Biochemist: Which surface does this 64-residue minibinder cover on its target, a pyridoxamine 5'-phosphate oxidase family protein from Amycolatopsis?

Target sequence: MVLTKEEREEFLAQPHVGALSVVERPDRAPLVVPIWYQYTPGGELWVRTGPGARKTRAILAAGRFSLLAQRTSPTVRYVSVEGPVTRTEPDSEERSLEMASRYLPPGAAEEFVAYERKELGEHITVFLRPEHWLSADLGPG

Starting binder: GLPDFRAMTNSELRAYMEALKEDFREKMPIVMSKLSPDQQDVFFMQVMSSDGLLLVDVDDNDDD

Predicted complex (target, then binder):
């Protein structure tokens, strides 16, 4: 069954591991990679990514991407959203902590943010306006 | 910085990824202690994807 607007937004707001899809070359299937994402109902979806990463160059060149979230319990459900990139923000510890706190337990999120700052490169925030939605709930697995 | 993954053999890349997992265990003991082994693998994939370290870039052959 297709989800209502409220149901699909609430589902996407949960911290599922996303599958990001972006057209990189017109003669190739889209690039697809796992990614953490943030979404608040009614708002924009955003990801943090390295500015030199292959997916980041593809996203900025294409100007749009898709994100799939899914689960298998308590019911089999997916939501897919796609739309244009609306803006980017420079690296931000506040965005890093918000994302990490969404997916990691307390204490672990702060540790990851410290590790990221010391050991990993810069991460920009890329925002998507949700324009086109696909969804289904297939009931208990 | 990040190494040039296109210059690495598959064996070199695997060794690099294992060393990076060990670095996670050493420098992020709280993260690693609070995640199950399956969650640790997902976490590792997410970090690698975010930094462009995901193996997908090195699986591209020199196809035209």

Structural biologist: The binder's first two helices lie against the target's loop and helix from L104 to E119. Its third helix reaches target P34, I35 and W36, and its acidic tail runs past target R28 and R54. The structures and all effects on binding are a prediction model's estimates, not measurements.

Biochemist: With the starting binder as the current lead, assess whether V31→T plus Q46→P damages binding.

Structural biologist: It does; predicted binding suffers. Binder V31, in helix 2, rests against target A108 and E111, while binder Q46, in helix 3, hydrogen-bonds to the target backbone at I35 and W36. The variant has no reliable placement. Proline may distort the helix, but threonine's added polarity could also matter.

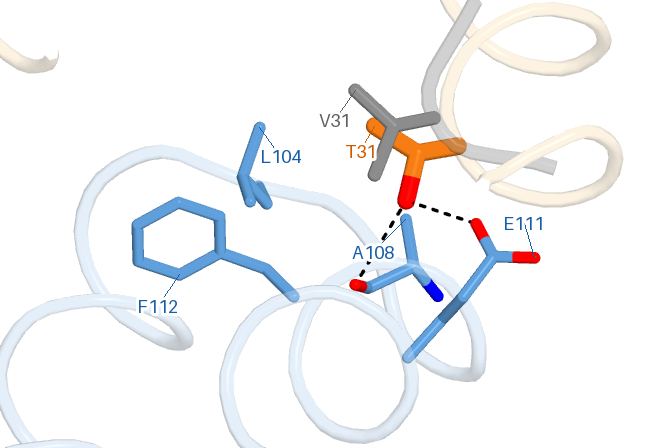
Close-up of V31→T, with the old side chain gray, the new one orange, and target L104, A108, E111 and F112 blue. Each close-up shows one of several predicted models, with close polar atoms joined by dashes; the text counts only contacts that most of the models share.

Biochemist: Is binding preserved, improved, or reduced following L54→I and D57→Y?

Structural biologist: Reduced, in the prediction. In the binder's tail, L54 touches target P34 and D57 forms a salt bridge with target R54. The new contacts are uncertain, but tyrosine lacks the charge for that bridge, which may contribute.

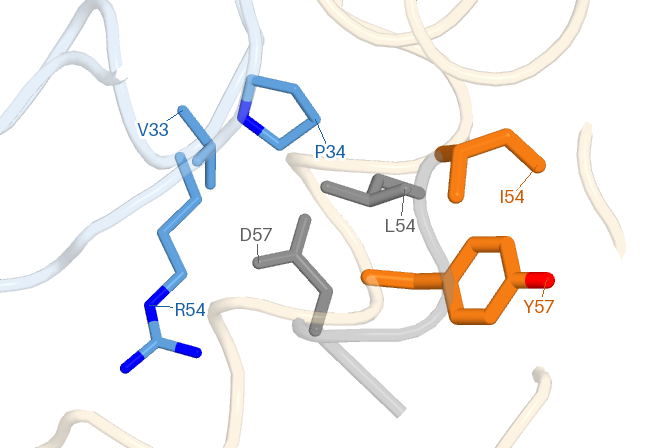
L54→I and D57→Y laid onto the earlier pose, with target V33, P34 and R54.

Biochemist: Tell me whether the variant with I30→W and F43→I gains or loses affinity.

Structural biologist: It loses a great deal of predicted affinity. Binder I30, in helix 2, meets target A108 and E111, and binder F43, in helix 3, nestles among target W36, L104 and F112. No clear binding arrangement emerges. Tryptophan might crowd the first site, or isoleucine underfill the second.

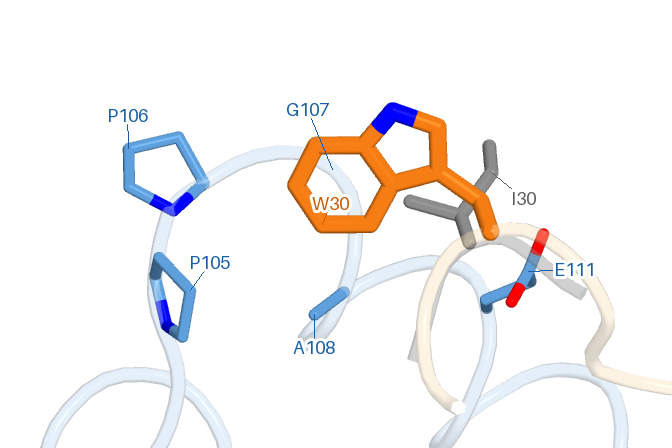
I30→W with target P105, P106, G107, A108 and E111.

Biochemist: Indicate whether V31→F with F43→I raises, lowers, or preserves binding.

Structural biologist: It lowers modelled binding and leaves the binder's position unsettled. The ring facing target W36 is again removed, while a larger side chain replaces the valine beside target A108. Either could spoil the fit.

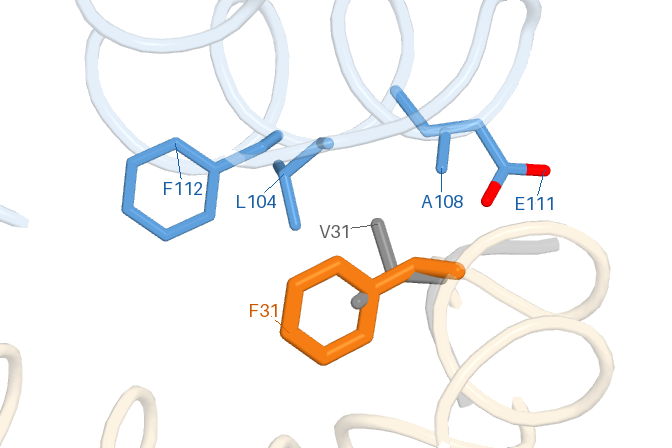
V31→F with target L104, A108, E111 and F112.

Biochemist: If we swap in Q46→Y, does the binder hold on any differently?

Structural biologist: Not really; the predicted hold is about the same. Tyrosine still lies against target I35 and W36, but gives up glutamine's hydrogen bonds and its contact with target P34. Elsewhere, binder D23 loses both a hydrogen bond to target Y115 and an unfavorable approach to target E119. Glutamine's hydrogen bonds appear replaceable, though the current lead stays.

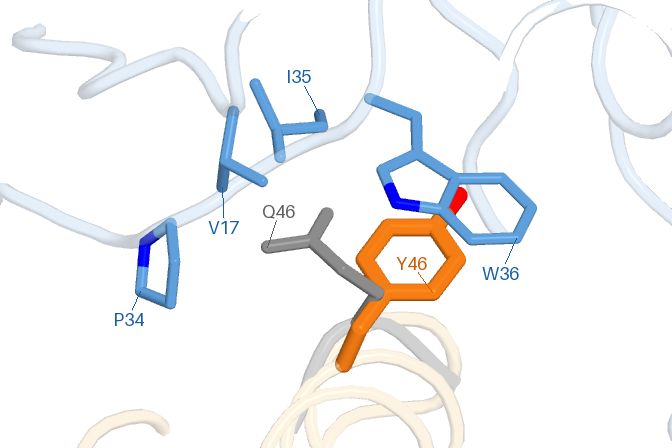
Q46→Y with target V17, P34, I35 and W36.

Biochemist: Suppose we introduce S49→K. What happens to binding?

Structural biologist: Predicted binding decreases sharply. Binder S49, in helix 3, hydrogen-bonds to the backbone of target P34 and makes a backbone hydrogen bond with target K55. The variant cannot be placed with confidence. Lysine is probably too long for serine's niche, and target K55 may repel it.

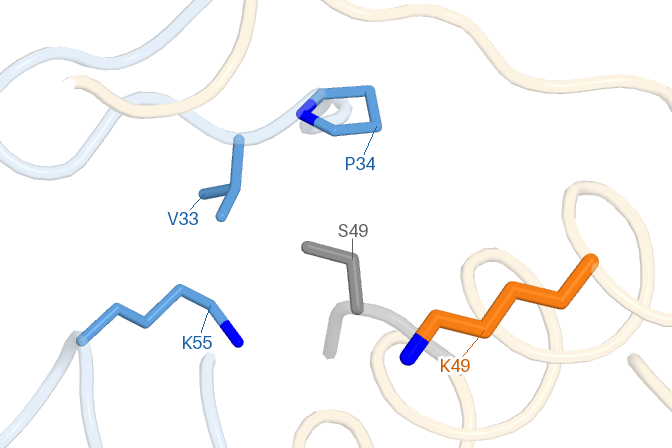
S49→K laid onto the earlier pose, with target V33, P34 and K55.

Biochemist: Assess whether L20→P with D60→S damages binding.

Structural biologist: It does; computed binding suffers badly. Binder L20 only grazes target Y115, but proline there could disrupt helix 1. In the tail, serine cannot reproduce the salt bridges from binder D60 to target R28 and R54. No dependable complex results, and the two effects cannot be separated.

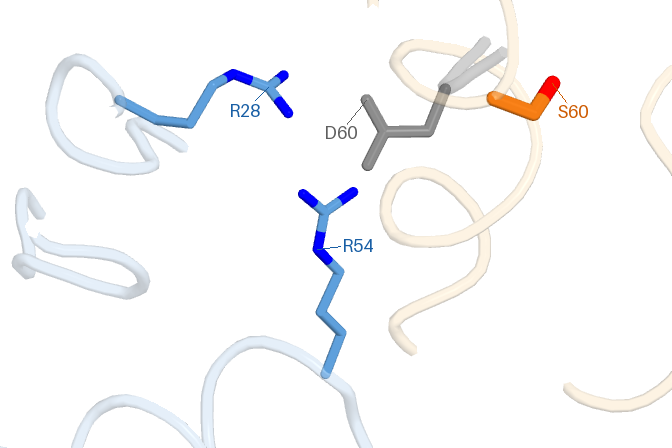
D60→S laid onto the earlier pose, with target R28 and R54.

Biochemist: Is binding preserved, improved, or reduced following V31→Y and D57→E?

Structural biologist: Greatly reduced, by prediction, with the new contacts unresolved. Tyrosine may be too bulky where valine meets target A108 and E111. Glutamate keeps the charge that pairs with target R54, although its extra length could also hurt.

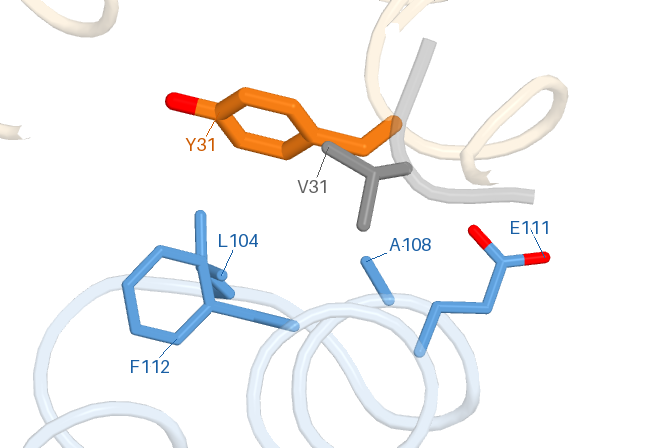
V31→Y with target L104, A108, E111 and F112.

Biochemist: Tell me whether the F24→W variant gains or loses affinity.

Structural biologist: Neither; expected affinity is about unchanged, and the edit is not kept. Both rings lean from helix 1 onto target Y115. Tryptophan adds a hydrogen bond to it, while binder D23 loses its own, along with its proximity to target E119. These changes may roughly cancel.

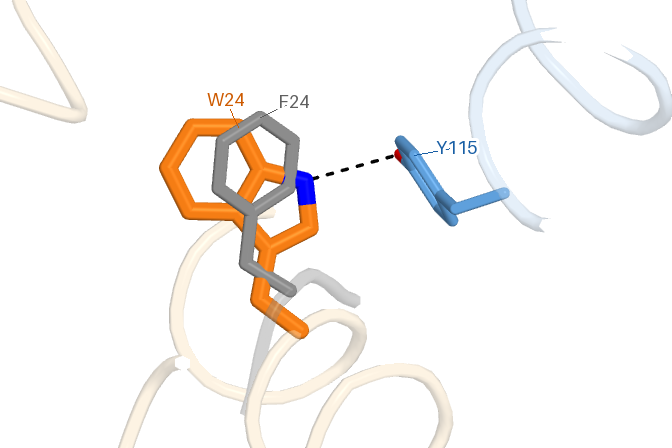
F24→W with target Y115.

Biochemist: Indicate whether F43→H with D57→P raises, lowers, or preserves binding.

Structural biologist: It lowers predicted binding steeply, leaving no trustworthy pose. Histidine is more polar than phenylalanine and may suit target W36, L104 and F112 poorly. Meanwhile, proline constrains the tail and removes a charge facing target R54.

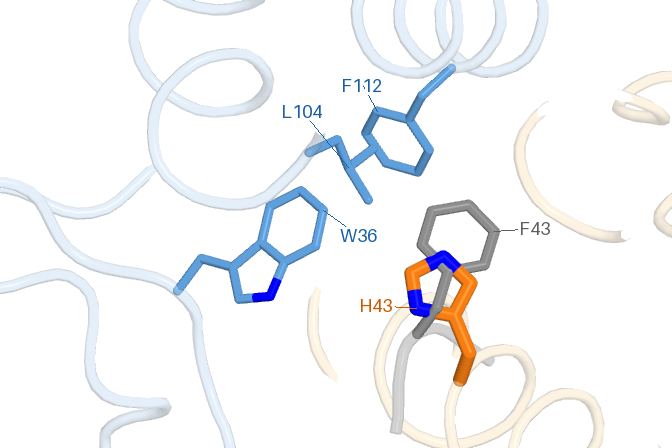
F43→H with target W36, L104 and F112.

Biochemist: If we swap in Q46→W and D60→W, does the binder hold on any differently?

Structural biologist: Yes, its modelled hold weakens, and where it sits becomes unclear. Losing aspartate's salt bridges to target R28 and R54 may matter, as may extra bulk beside target W36, although tyrosine is tolerated there.

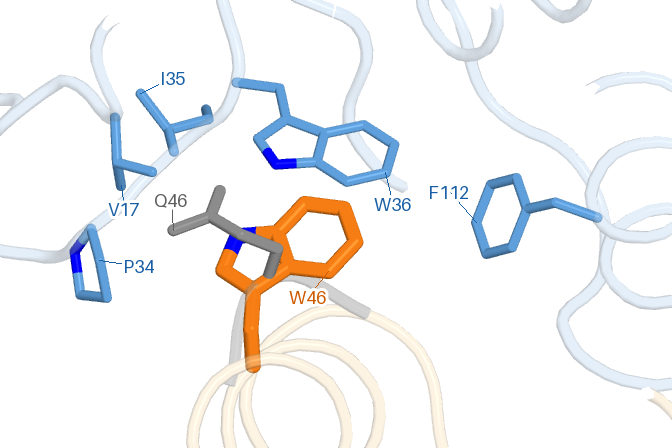
Q46→W with target V17, P34, I35, W36 and F112.

Biochemist: What happens to binding if we introduce R6→E?

Structural biologist: Predicted binding increases. Binder R6, in the opening loop, has no consistent partner, whereas glutamate forms a salt bridge with target R57. Matching this positive surface apparently outweighs a lost contact between binder D51 and target L120. This variant becomes the current lead.

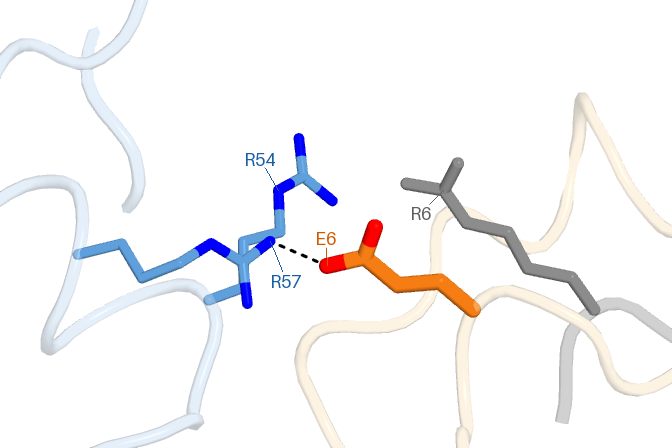
R6→E with target R54 and R57.

Biochemist: Assess whether adding Q46→W and S49→Q to that lead damages binding.

Structural biologist: It does; predicted binding suffers severely, with no convincing placement. The original residues both hydrogen-bond to the target backbone around P34 to W36. Larger replacements may obstruct that close approach, though neither is isolated here.

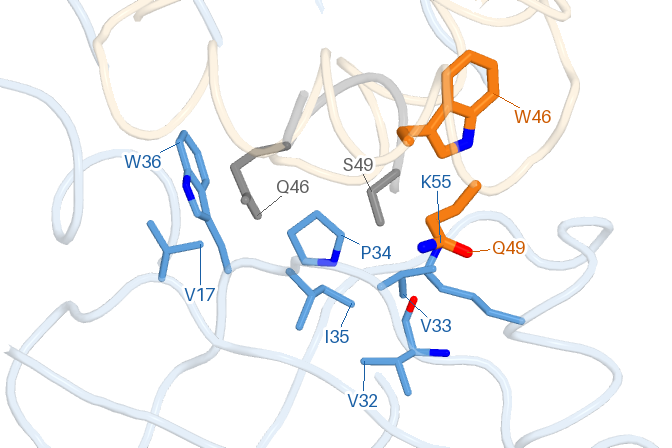
S49→Q and Q46→W laid onto the earlier pose, with target P34, I35, W36 and K55.

Biochemist: Is binding preserved, improved, or reduced following L55→I?

Structural biologist: Reduced, as modelled. In the current lead, the tail's L55 fits against target V33, R54 and K55, with a backbone hydrogen bond to R54. Isoleucine keeps no steady contact, perhaps because branching near the backbone changes how the tail lies. Binder D51 regains target L120, apparently without compensating.

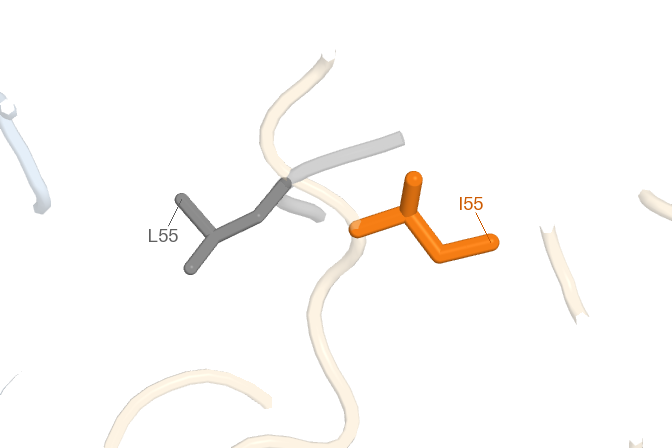
L55→I, with the old binder laid onto the new pose.

Biochemist: Tell me whether the variant with F24→M and L55→D gains or loses affinity.

Structural biologist: It gains a great deal of predicted affinity and becomes the current lead. Methionine maintains phenylalanine's contact with target Y115. Aspartate gives up target V33 but stays against target R54 and K55, adding a salt bridge to that lysine and a hydrogen bond to its backbone. Binder E6 now also touches target R54, while binder V31 and Q46 lose packing against target E111 and I35, respectively. The new charge pair is a plausible explanation, but methionine may contribute too.

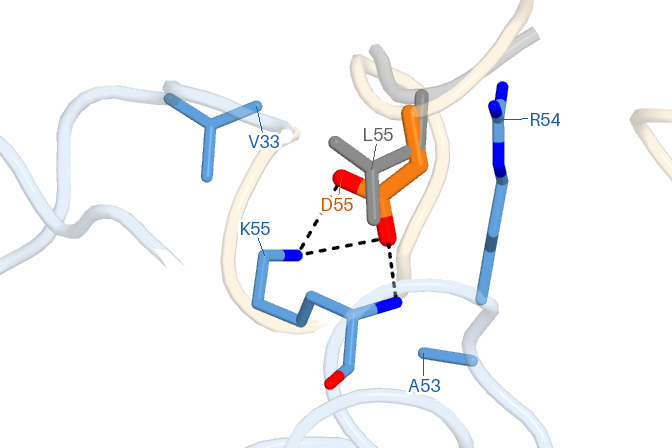
L55→D with target V33, A53, R54 and K55.

Biochemist: Indicate whether Q46→I with D51→I raises, lowers, or preserves binding.

Structural biologist: It raises predicted binding, and both helix 3 edits are kept. Binder position 46 trades a hydrogen bond to target W36's backbone for broader packing across target P34, I35 and W36. Position 51 trades a hydrogen bond to target H123 for contact with target L120, which binder L2 now also reaches. Binder K27 loses packing against target E119 but keeps their salt bridge. Together, the isoleucines seem to suit these nonpolar surfaces better.

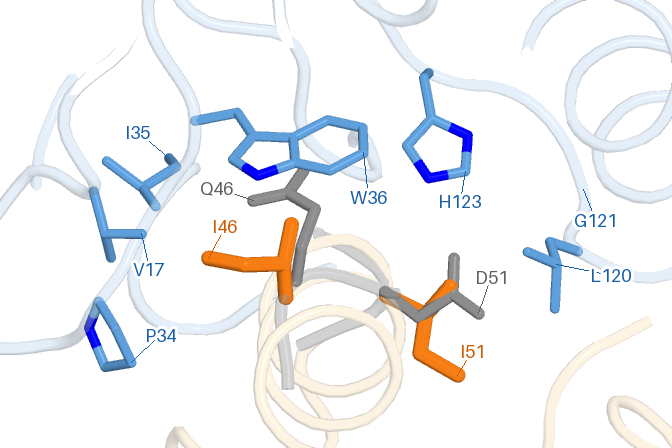
Q46→I and D51→I with target P34, I35, W36, L120 and H123.

Biochemist: Which design comes out best overall?

Structural biologist: The one carrying R6→E, F24→M, Q46→I, D51→I and L55→D. It is predicted to bind far better than the start, with a confidently modelled interface.

Its sequence: GLPDFEAMTNSELRAYMEALKEDMREKMPIVMSKLSPDQQDVFFMIVMSSIGLLDVDVDDNDDD

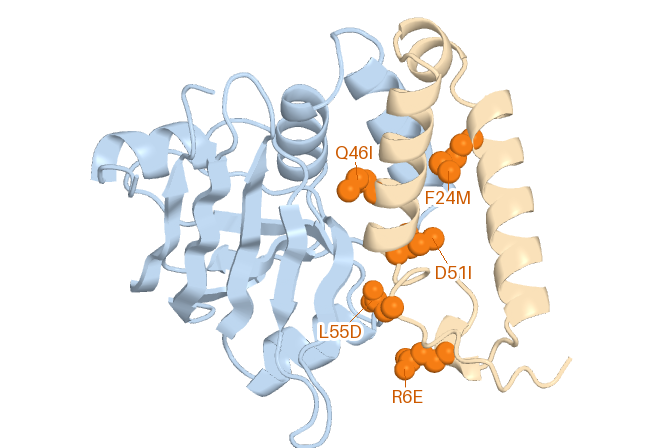
The whole final complex, with the target pale blue, the binder pale orange, and side chains that differ from the start as orange spheres.

Biochemist: So what does this target want from a binder?

Structural biologist: The predictions favor a nonpolar center with acidic residues alongside. Binder F43 sits among target W36, L104 and F112, binder I46 covers target P34 to W36, and binder I51 meets target L120. Binder position 24 accepts an aromatic ring or methionine against target Y115. Acids at binder positions 6, 55 and 57 complement target R28, R54, K55 and R57, while a small serine at binder position 49 reaches the target backbone.

On the binder, the predictions disfavor lysine at 49 and isoleucine at 55. Paired edits suggest, less firmly, avoiding prolines in the helices, bulky rings at 30 and 31, replacement of F43, and removal of the tail's negative charges.